Nanobody design against a Salinicoccus thioesterase

The target is a thioesterase from Salinicoccus, possibly just one domain of it: METIKTENGVVIEYPAGCGNAPRKFFLVEAVAAVLEKDGPFLEGAVTEEAQLPEIPGDIEKITMNSIITHGKDAAMECTLHFQSRASLEAGIFVTFKSAGKNVIRRVNIFRKAAE

The starting nanobody, numbered sequentially along the chain, is: QVQLVESGGGLVQAGGSLRLSCTASGRTDRISLMAWFRQAPGKEREFLATVTLRYGMTYYMDSVKGRFTISRDKGKNTVYLQMDSLKPEDTAVYYCTALDWNNLDKGYWGQGTQVTVSS

A model of the two together, with the target as the first chain:
Amino acid sequence: METIKTENGVVIEYPAGCGNAPRKFFLVEAVAAVLEKDGPFLEGAVTEEAQLPEIPGDIEKITMNSIITHGKDAAMECTLHFQSRASLEAGIFVTFKSAGKNVIRRVNIFRKAAE
Amino acid sequence: QVQLVESGGGLVQAGGSLRLSCTASGRTDRISLMAWFRQAPGKEREFLATVTLRYGMTYYMDSVKGRFTISRDKGKNTVYLQMDSLKPEDTAVYYCTALDWNNLDKGYWGQGTQVTVSS
Repeated sequence: METIKTENGVVIEYPAGCGNAPRKFFLVEAVAAVLEKDGPFLEGAVTEEAQLPEIPGDIEKITMNSIITHGKDAAMECTLHFQSRASLEAGIFVTFKSAGKNVIRRVNIFRKAAE
Repeated sequence: QVQLVESGGGLVQAGGSLRLSCTASGRTDRISLMAWFRQAPGKEREFLATVTLRYGMTYYMDSVKGRFTISRDKGKNTVYLQMDSLKPEDTAVYYCTALDWNNLDKGYWGQGTQVTVSS
């Protein structure tokens, strides 16, 4: 696992070797941009029809356990770690507008059933 | 629109070290990732390493991992390649590249800097 820290203090862990596919590095940076509410990045990286999820303000760390890309599709298995409550496991599915441009057209999030 | 200028190449004996640098200028507001390639005479251009400018995420090809270190100067659109334990087979023209996340088909290339490793 390798790590980065957003400017607002959230730690992101991601799999070693992601840089063998630039789209995987883009997805790590996109997660960071969502957490930071980086409007300029997101304006260029997400279509208007894509509905980005509301992000809880109490996330302290995201572990991206796996990142898979194929053509216009991507999937990420993540664990969200909160300051004062139990972690949440989520599957994040992304569809890009095309294979050649990192513009996200659709995001679907599936959460592990709550305990 | 974006210009890349490499420097730091030269002649070095085997086992030695060199540090390459590359600075992007012009319309650099969309440059998010920089990388190093090399091309030896008679061979295809070879990808070596990449770094993202904002967070410094890195990736290395196995052929140089452990010997070469890529880094960037945060916020200055400058990337470095520290090359240690150089071998004669590292002799090549080394190229800096820059890439916009939003357009993977549009990349910028420097003119290259020669590295020659003598035995």

All structures and outcomes here are computed predictions, with no binding measurements behind them.

Round 1 makes the mutation p.Arg54Phe in the binder's CDR2, where the arginine forms salt bridges with target Glu36 and Asp38. Predicted affinity is lower, so the starting design stays. The phenylalanine rests against target Phe41, but that contact probably cannot repay the loss of a positive charge beside an acidic patch.

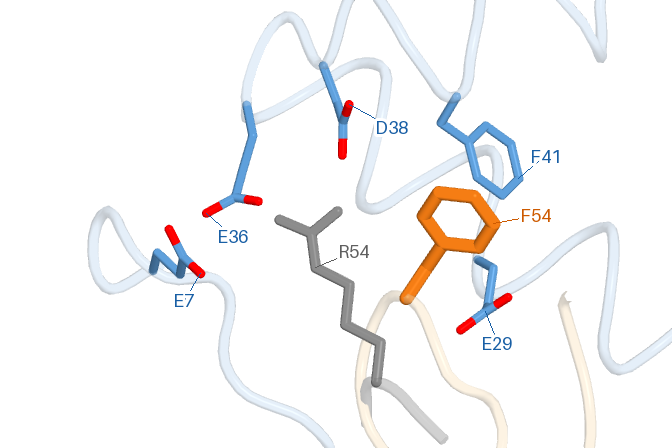
The site of p.Arg54Phe near target Glu36, Asp38 and Phe41, with the old side chain gray, the new one orange and target residues blue. In every panel, a dashed line is a polar contact in that particular model; the description keeps to bonds found in a majority of the models.

Round 2 combines p.Arg54Ile with p.Tyr55Ile. Next to the salt-bridging arginine, binder Tyr55 lies against target Ile4, Glu29 and Ala32 and hydrogen bonds to Glu36. The modelled interaction gets much weaker, and the pair is dropped. The binder cannot be placed reliably, so there are no new contacts to interpret. Losing a charge and a broad ring together is a plausible cause.

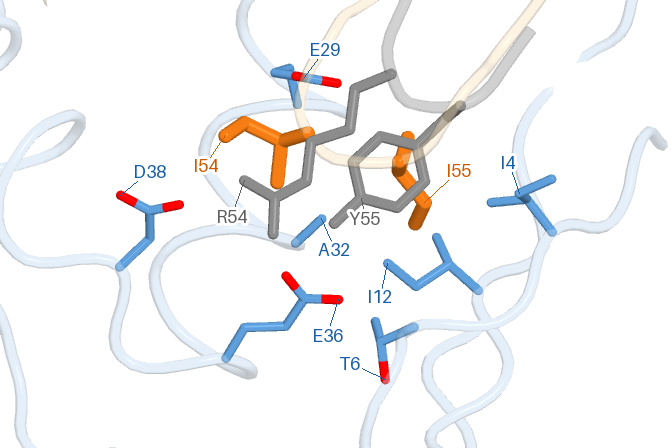
The sites of p.Arg54Ile and p.Tyr55Ile, with target Ile4, Glu29, Ala32, Glu36 and Asp38.

Round 3 tries p.Thr52Tyr, p.Tyr59Gly and p.Leu104Pro. In CDR2, Thr52 touches target Phe25, while Tyr59 covers Gly17, Gly19, Asn20 and Phe25. In CDR3, Leu104 contacts target Gly100 and Asn102 and makes a backbone hydrogen bond with Gly100. The set is predicted to destabilize the complex severely and is discarded. Again the pose is uncertain. Tyrosine adds bulk, glycine removes a ring and proline lacks a backbone NH, so any of them could be responsible.

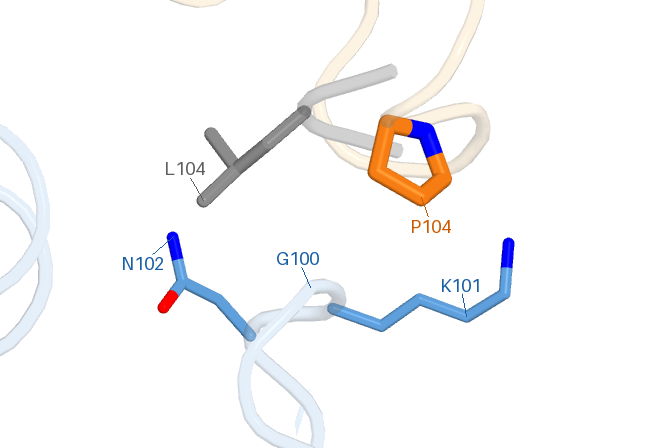
The p.Leu104Pro site, with the variant laid onto the earlier pose beside target Gly100, Lys101 and Asn102.

Round 4 introduces p.Asn102Tyr in CDR3, where the asparagine only grazes target Gly44, Lys101 and Asn102. The modelled interaction gets stronger, making this the best design so far. The tyrosine lies against target Phe26, Gly44 and Ala45, and its backbone hydrogen bonds with that of target Asn102. Glycine and alanine leave a helix surface exposed, which likely lets a flat ring settle close.

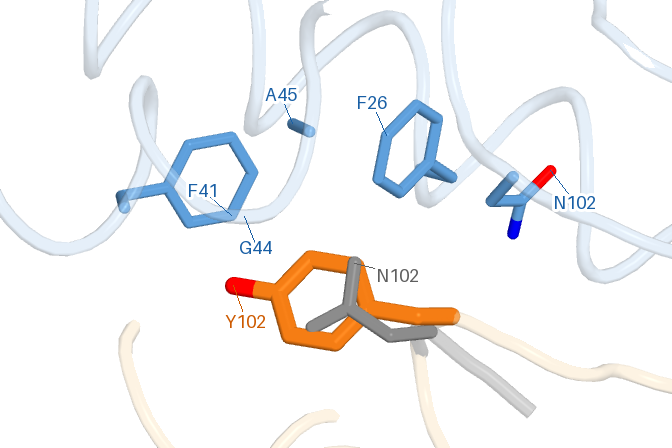
The site of p.Asn102Tyr among target Phe26, Gly44, Ala45 and Asn102.

Round 5 adds p.Ser32Glu and p.Asn103Asp. Binder Ser32, in CDR1, has no consistent target contact, and Asn103 hydrogen bonds to target Lys101. Predicted affinity is much higher, and both mutations carry forward. Asp103 now forms a salt bridge with the lysine, while Glu32 touches target Glu29 despite their matching charges. The salt bridge is the easier explanation, although this round cannot divide the credit.

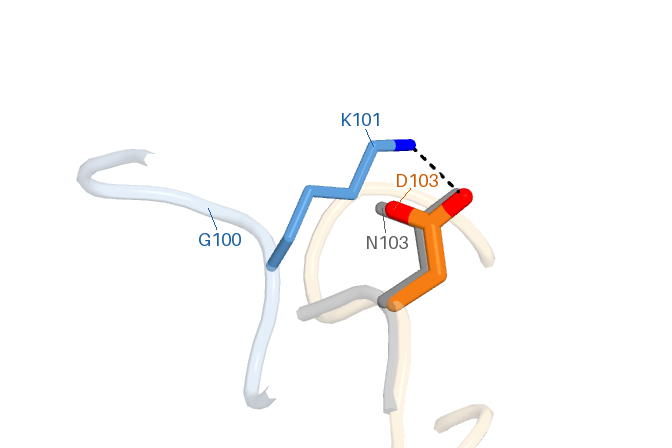
The site of p.Asn103Asp beside target Gly100 and Lys101.

Round 6 tests p.Trp101Phe. The tryptophan sits against target Phe25, Phe26 and Glu29, with a backbone hydrogen bond to Asn102. The modelled interaction is essentially unchanged, so the best design so far keeps tryptophan. Phenylalanine trades target Phe25 for Phe41 and retains the rest, while binder Leu33 picks up Phe25. Either ring seems adequate for this aromatic patch.

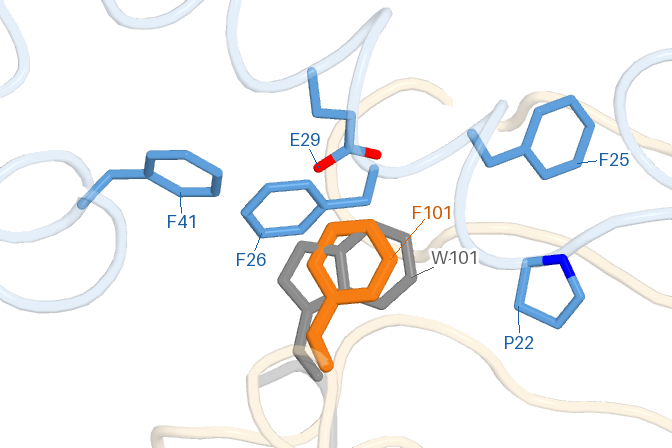
The site of p.Trp101Phe with target Phe25, Phe26, Glu29 and Phe41.

Round 7 makes p.Tyr102His, replacing the ring that covers target Phe26, Gly44 and Ala45. Predicted affinity is much lower, and tyrosine stays. Histidine keeps the backbone pairing and adds a hydrogen bond to the backbone of target Gly44, but loses Phe26 and Ala45. Nonpolar coverage apparently matters more here than an extra polar bond.

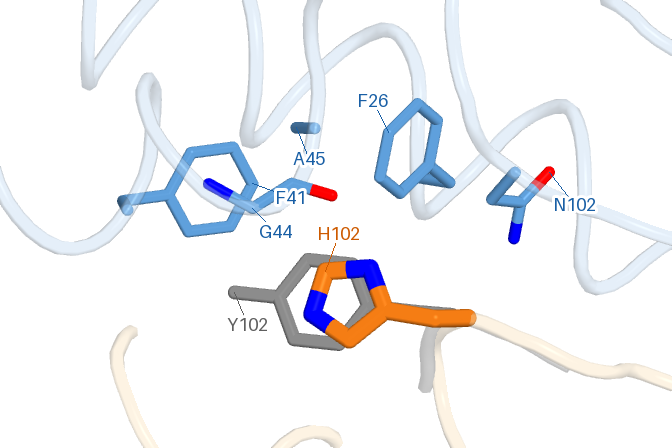
The site of p.Tyr102His near target Phe26, Gly44 and Ala45.

Round 8 changes the same tyrosine, with the same contacts, by p.Tyr102Gly. This is predicted to destabilize the complex greatly and is not kept. Glycine only brushes target Pro22 and Asn102, the backbone pairing disappears, and binder Trp101 loses target Phe25 and Glu29. The ring may therefore help position its neighbour as well.

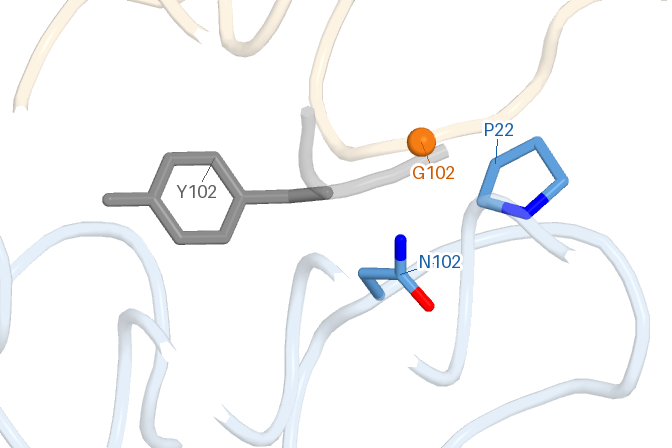
The p.Tyr102Gly site, with the old binder laid onto the new pose near target Pro22 and Asn102.

Round 9 combines p.Leu99Tyr, p.Asp103Glu and p.Leu104His. Both leucines touch target Pro22, Leu104 also meets Asn102 and the Gly100 backbone, and Asp103 pairs with Lys101. The modelled interaction gets far weaker, so none is retained. Tyr99 finds no stable partner, Glu103 makes no salt bridge, and His104 gives up target Pro22 while bonding to the Ala99 backbone. The blame cannot be separated, but keeping a negative charge evidently does not guarantee keeping an ion pair.

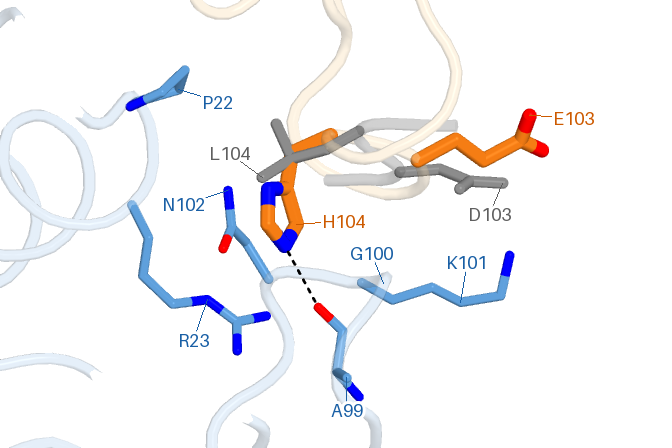
The sites of p.Asp103Glu and p.Leu104His with target Pro22, Ala99, Gly100 and Lys101.

Round 10 brings p.Tyr55Phe, p.Trp101Phe and p.Tyr102Phe. Tyr55 contacts target Ile4, Glu29, Ala32 and Glu36, Trp101 contacts Phe25, Phe26 and Glu29, and Tyr102 covers Phe26, Gly44 and Ala45. Together the mutations are predicted to stabilize the complex, and this becomes the best design so far. Phe55 loses the hydrogen bond to target Glu36 but keeps its other contacts, and both CDR3 rings now also reach target Phe41. A better-filled aromatic cluster may explain the gain. Since p.Trp101Phe alone was neutral, the other mutations or the combination probably matter.

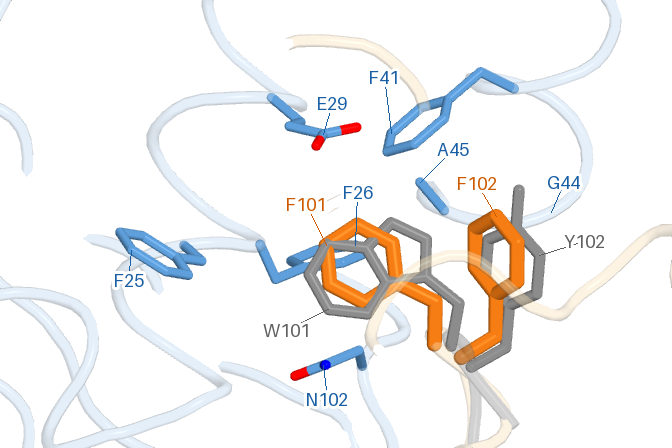
The sites of p.Trp101Phe and p.Tyr102Phe with target Phe25, Phe26, Phe41, Gly44 and Ala45.

Round 11 pairs p.Asp100Asn with p.Phe102Leu. Binder Asp100 has no lasting target contact, whereas Phe102 spans target Phe26, Phe41, Gly44 and Ala45. Predicted affinity falls sharply, and both are dropped. Leucine reaches only target Gly44 and Ala45 and loses the backbone pairing, while Asn100 remains out of contact. Hydrophobicity alone looks insufficient at 102, though an indirect effect at 100 remains possible.

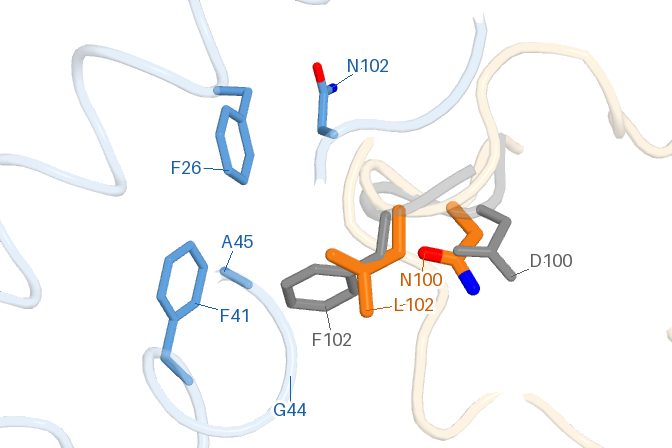
The sites of p.Asp100Asn and p.Phe102Leu, with target Phe26, Phe41, Gly44 and Ala45.

Round 12 tries p.Phe55Trp and p.Phe101Gln. Phe55 rests on target Ile4, Glu29 and Ala32, and Phe101 on Phe25, Phe26, Glu29 and Phe41. The modelled interaction gets weaker, so both phenylalanines stay. Tryptophan extends to target Lys5, Thr6 and Glu36, but glutamine retains only Phe41 and loses the backbone bond to Asn102. The loss at 101 plausibly outweighs any benefit from the larger ring.

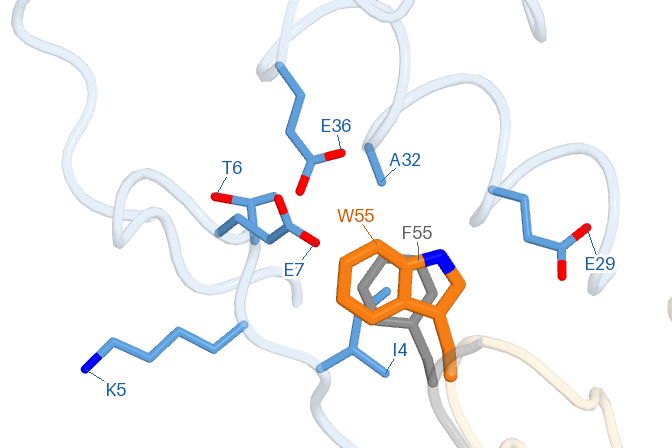
The site of p.Phe55Trp with target Ile4, Lys5, Thr6, Glu29, Ala32 and Glu36.

Round 13 makes p.Arg54Phe, p.Phe101Tyr and p.Asp105Thr. Arg54 now pairs with target Glu7 as well as Glu36 and Asp38, Phe101 sits in the aromatic patch, and Asp105 skims target Gly100. Predicted affinity is far lower, and the set is discarded. Phe54 exchanges the salt bridges for contact with target Glu29 and Phe41. Tyr101 hydrogen bonds to Glu29 and the backbones of Phe25 and Phe26, while Thr105 remains marginal. Given round 1, losing the arginine likely explains part of the drop.

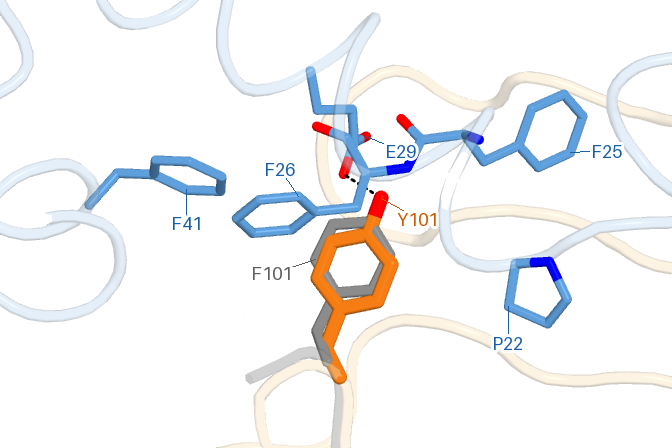
The site of p.Phe101Tyr near target Phe25, Phe26, Glu29 and Phe41.

Round 14 combines p.Thr52Val and p.Asp103Asn, at residues that touch target Phe25 and form a salt bridge with target Lys101, respectively. The pair is predicted to destabilize the complex markedly and is not kept. Both replacements still touch those partners, but the salt bridge is gone. This supports a role for the charge at 103, without clearing the valine.

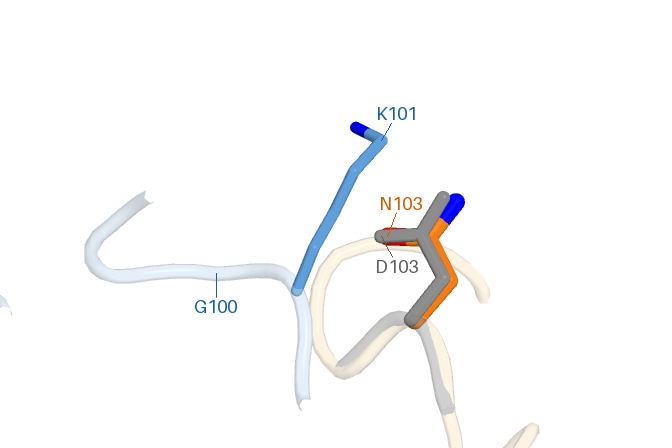
The site of p.Asp103Asn next to target Gly100 and Lys101.

Round 15 tests p.Phe55Tyr with p.Leu104Gln. Phe55 contacts target Ile4, Glu29 and Ala32, and Leu104 lies against Pro22, Arg23 and Asn102. Predicted affinity is lower, leaving the best design so far in place. Tyrosine restores the hydrogen bond to target Glu36, and glutamine bonds to the backbones of Arg23 and Ala99 but loses Pro22. The added polar bonds may not repay the cost of shedding water and nonpolar contact.

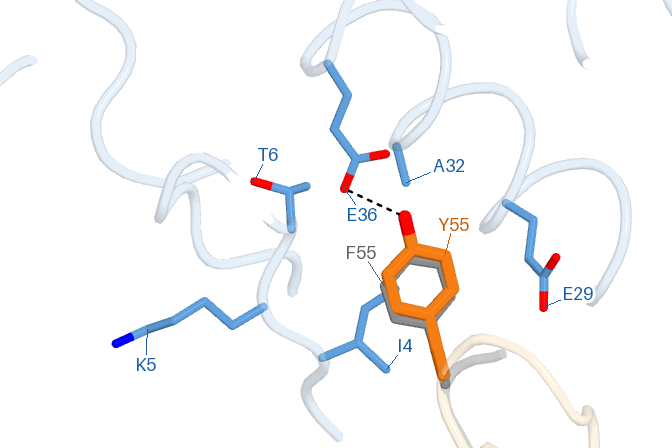
The site of p.Phe55Tyr with target Ile4, Glu29, Ala32 and Glu36.

Round 16 introduces p.Phe55His, p.Phe101Trp and p.Phe102Ala, changing the ring beside target Ile4 and Ala32 and both rings around target Phe26 and Phe41. The modelled interaction gets much weaker, and all are dropped. His55 hydrogen bonds to target Glu29 and Glu36 but loses Ala32. Ala102 makes only glancing contacts, and Trp101 shifts onto target Gly44 and Ala45, leaving Phe25 and Phe41. One ring probably cannot do the work of the pair.

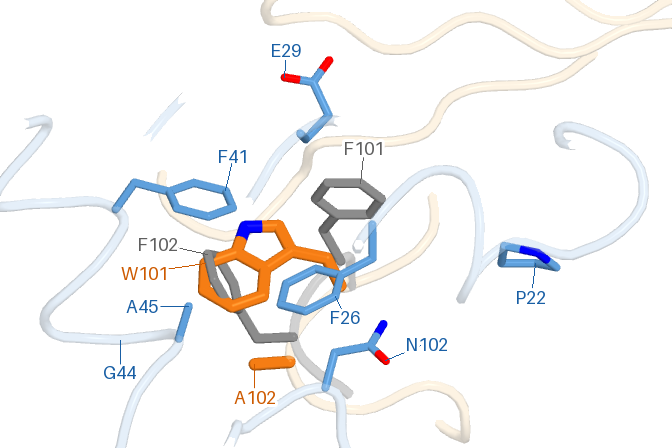
The sites of p.Phe101Trp and p.Phe102Ala with target Phe26, Phe41, Gly44 and Ala45.

Round 17 makes p.Phe55Ile alone, at the ring touching target Ile4, Glu29 and Ala32. Predicted affinity is much lower, so phenylalanine stays. Isoleucine misses target Ala32, and farther away binder Phe101 loses Phe41 while Leu104 loses Pro22 and Arg23. A branched side chain seems unable to seat the binder as the flat ring does.

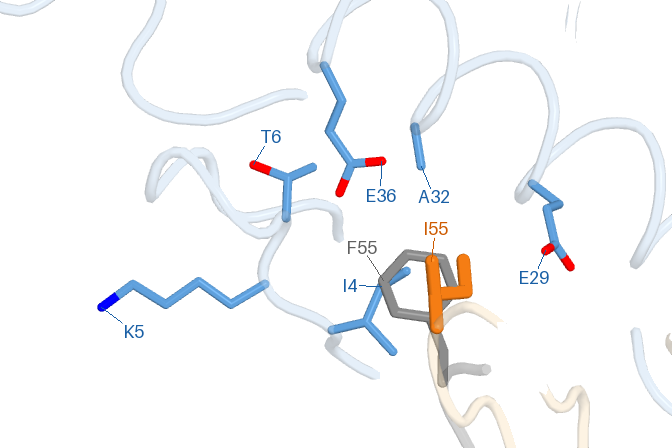
The site of p.Phe55Ile near target Ile4, Glu29 and Ala32.

Round 18 tries p.Leu104Glu, where leucine contacts target Pro22, Arg23 and Asn102 and pairs with the Gly100 backbone. The modelled interaction gets weaker, and leucine is retained. Glutamate keeps that pairing and hydrogen bonds to target Asn102 and the Arg23 backbone, but forms no salt bridge with the arginine. Partly burying an unpaired charge is a likely cost.

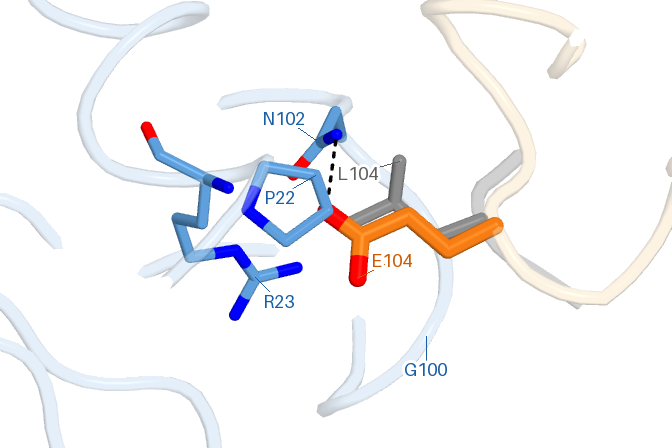
The site of p.Leu104Glu with target Pro22, Arg23, Gly100 and Asn102.

The best design overall comes from round 10 and carries p.Ser32Glu, p.Tyr55Phe, p.Trp101Phe, p.Asn102Phe and p.Asn103Asp. Its interface is modelled with confidence, and its predicted affinity is much higher than at the start.

Its sequence is: QVQLVESGGGLVQAGGSLRLSCTASGRTDRIELMAWFRQAPGKEREFLATVTLRFGMTYYMDSVKGRFTISRDKGKNTVYLQMDSLKPEDTAVYYCTALDFFDLDKGYWGQGTQVTVSS

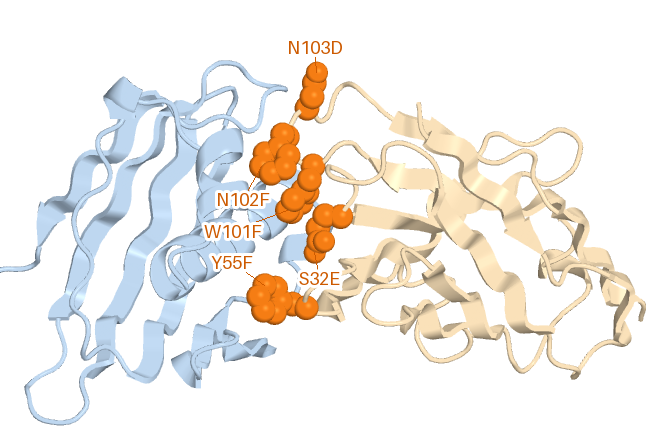
The whole final complex, with the target pale blue, the binder pale orange and side chains that differ from the start as orange spheres.

For this target, the predictions favor an aromatic core flanked by matched charges. Binder position 101 suits phenylalanine or tryptophan against target Phe25 and Phe26, position 102 suits phenylalanine or tyrosine over Phe26, Gly44 and Ala45, and position 55 suits a similar ring beside Ile4 and Ala32. Around these, they favor arginine at 54 for target Glu7, Glu36 and Asp38, aspartate at 103 for Lys101, and leucine at 104 against Pro22 and Arg23. Backbone hydrogen bonds tie CDR3 to target Gly100 and Asn102. Binder Met57 and Tyr59 extend the interface toward target Tyr14 and Asn20, but neither they nor Glu32 are tested alone.

The predictions argue against removing either salt-bridging residue, putting small or aliphatic side chains in place of the rings, and trading nonpolar contact for extra hydrogen bonds.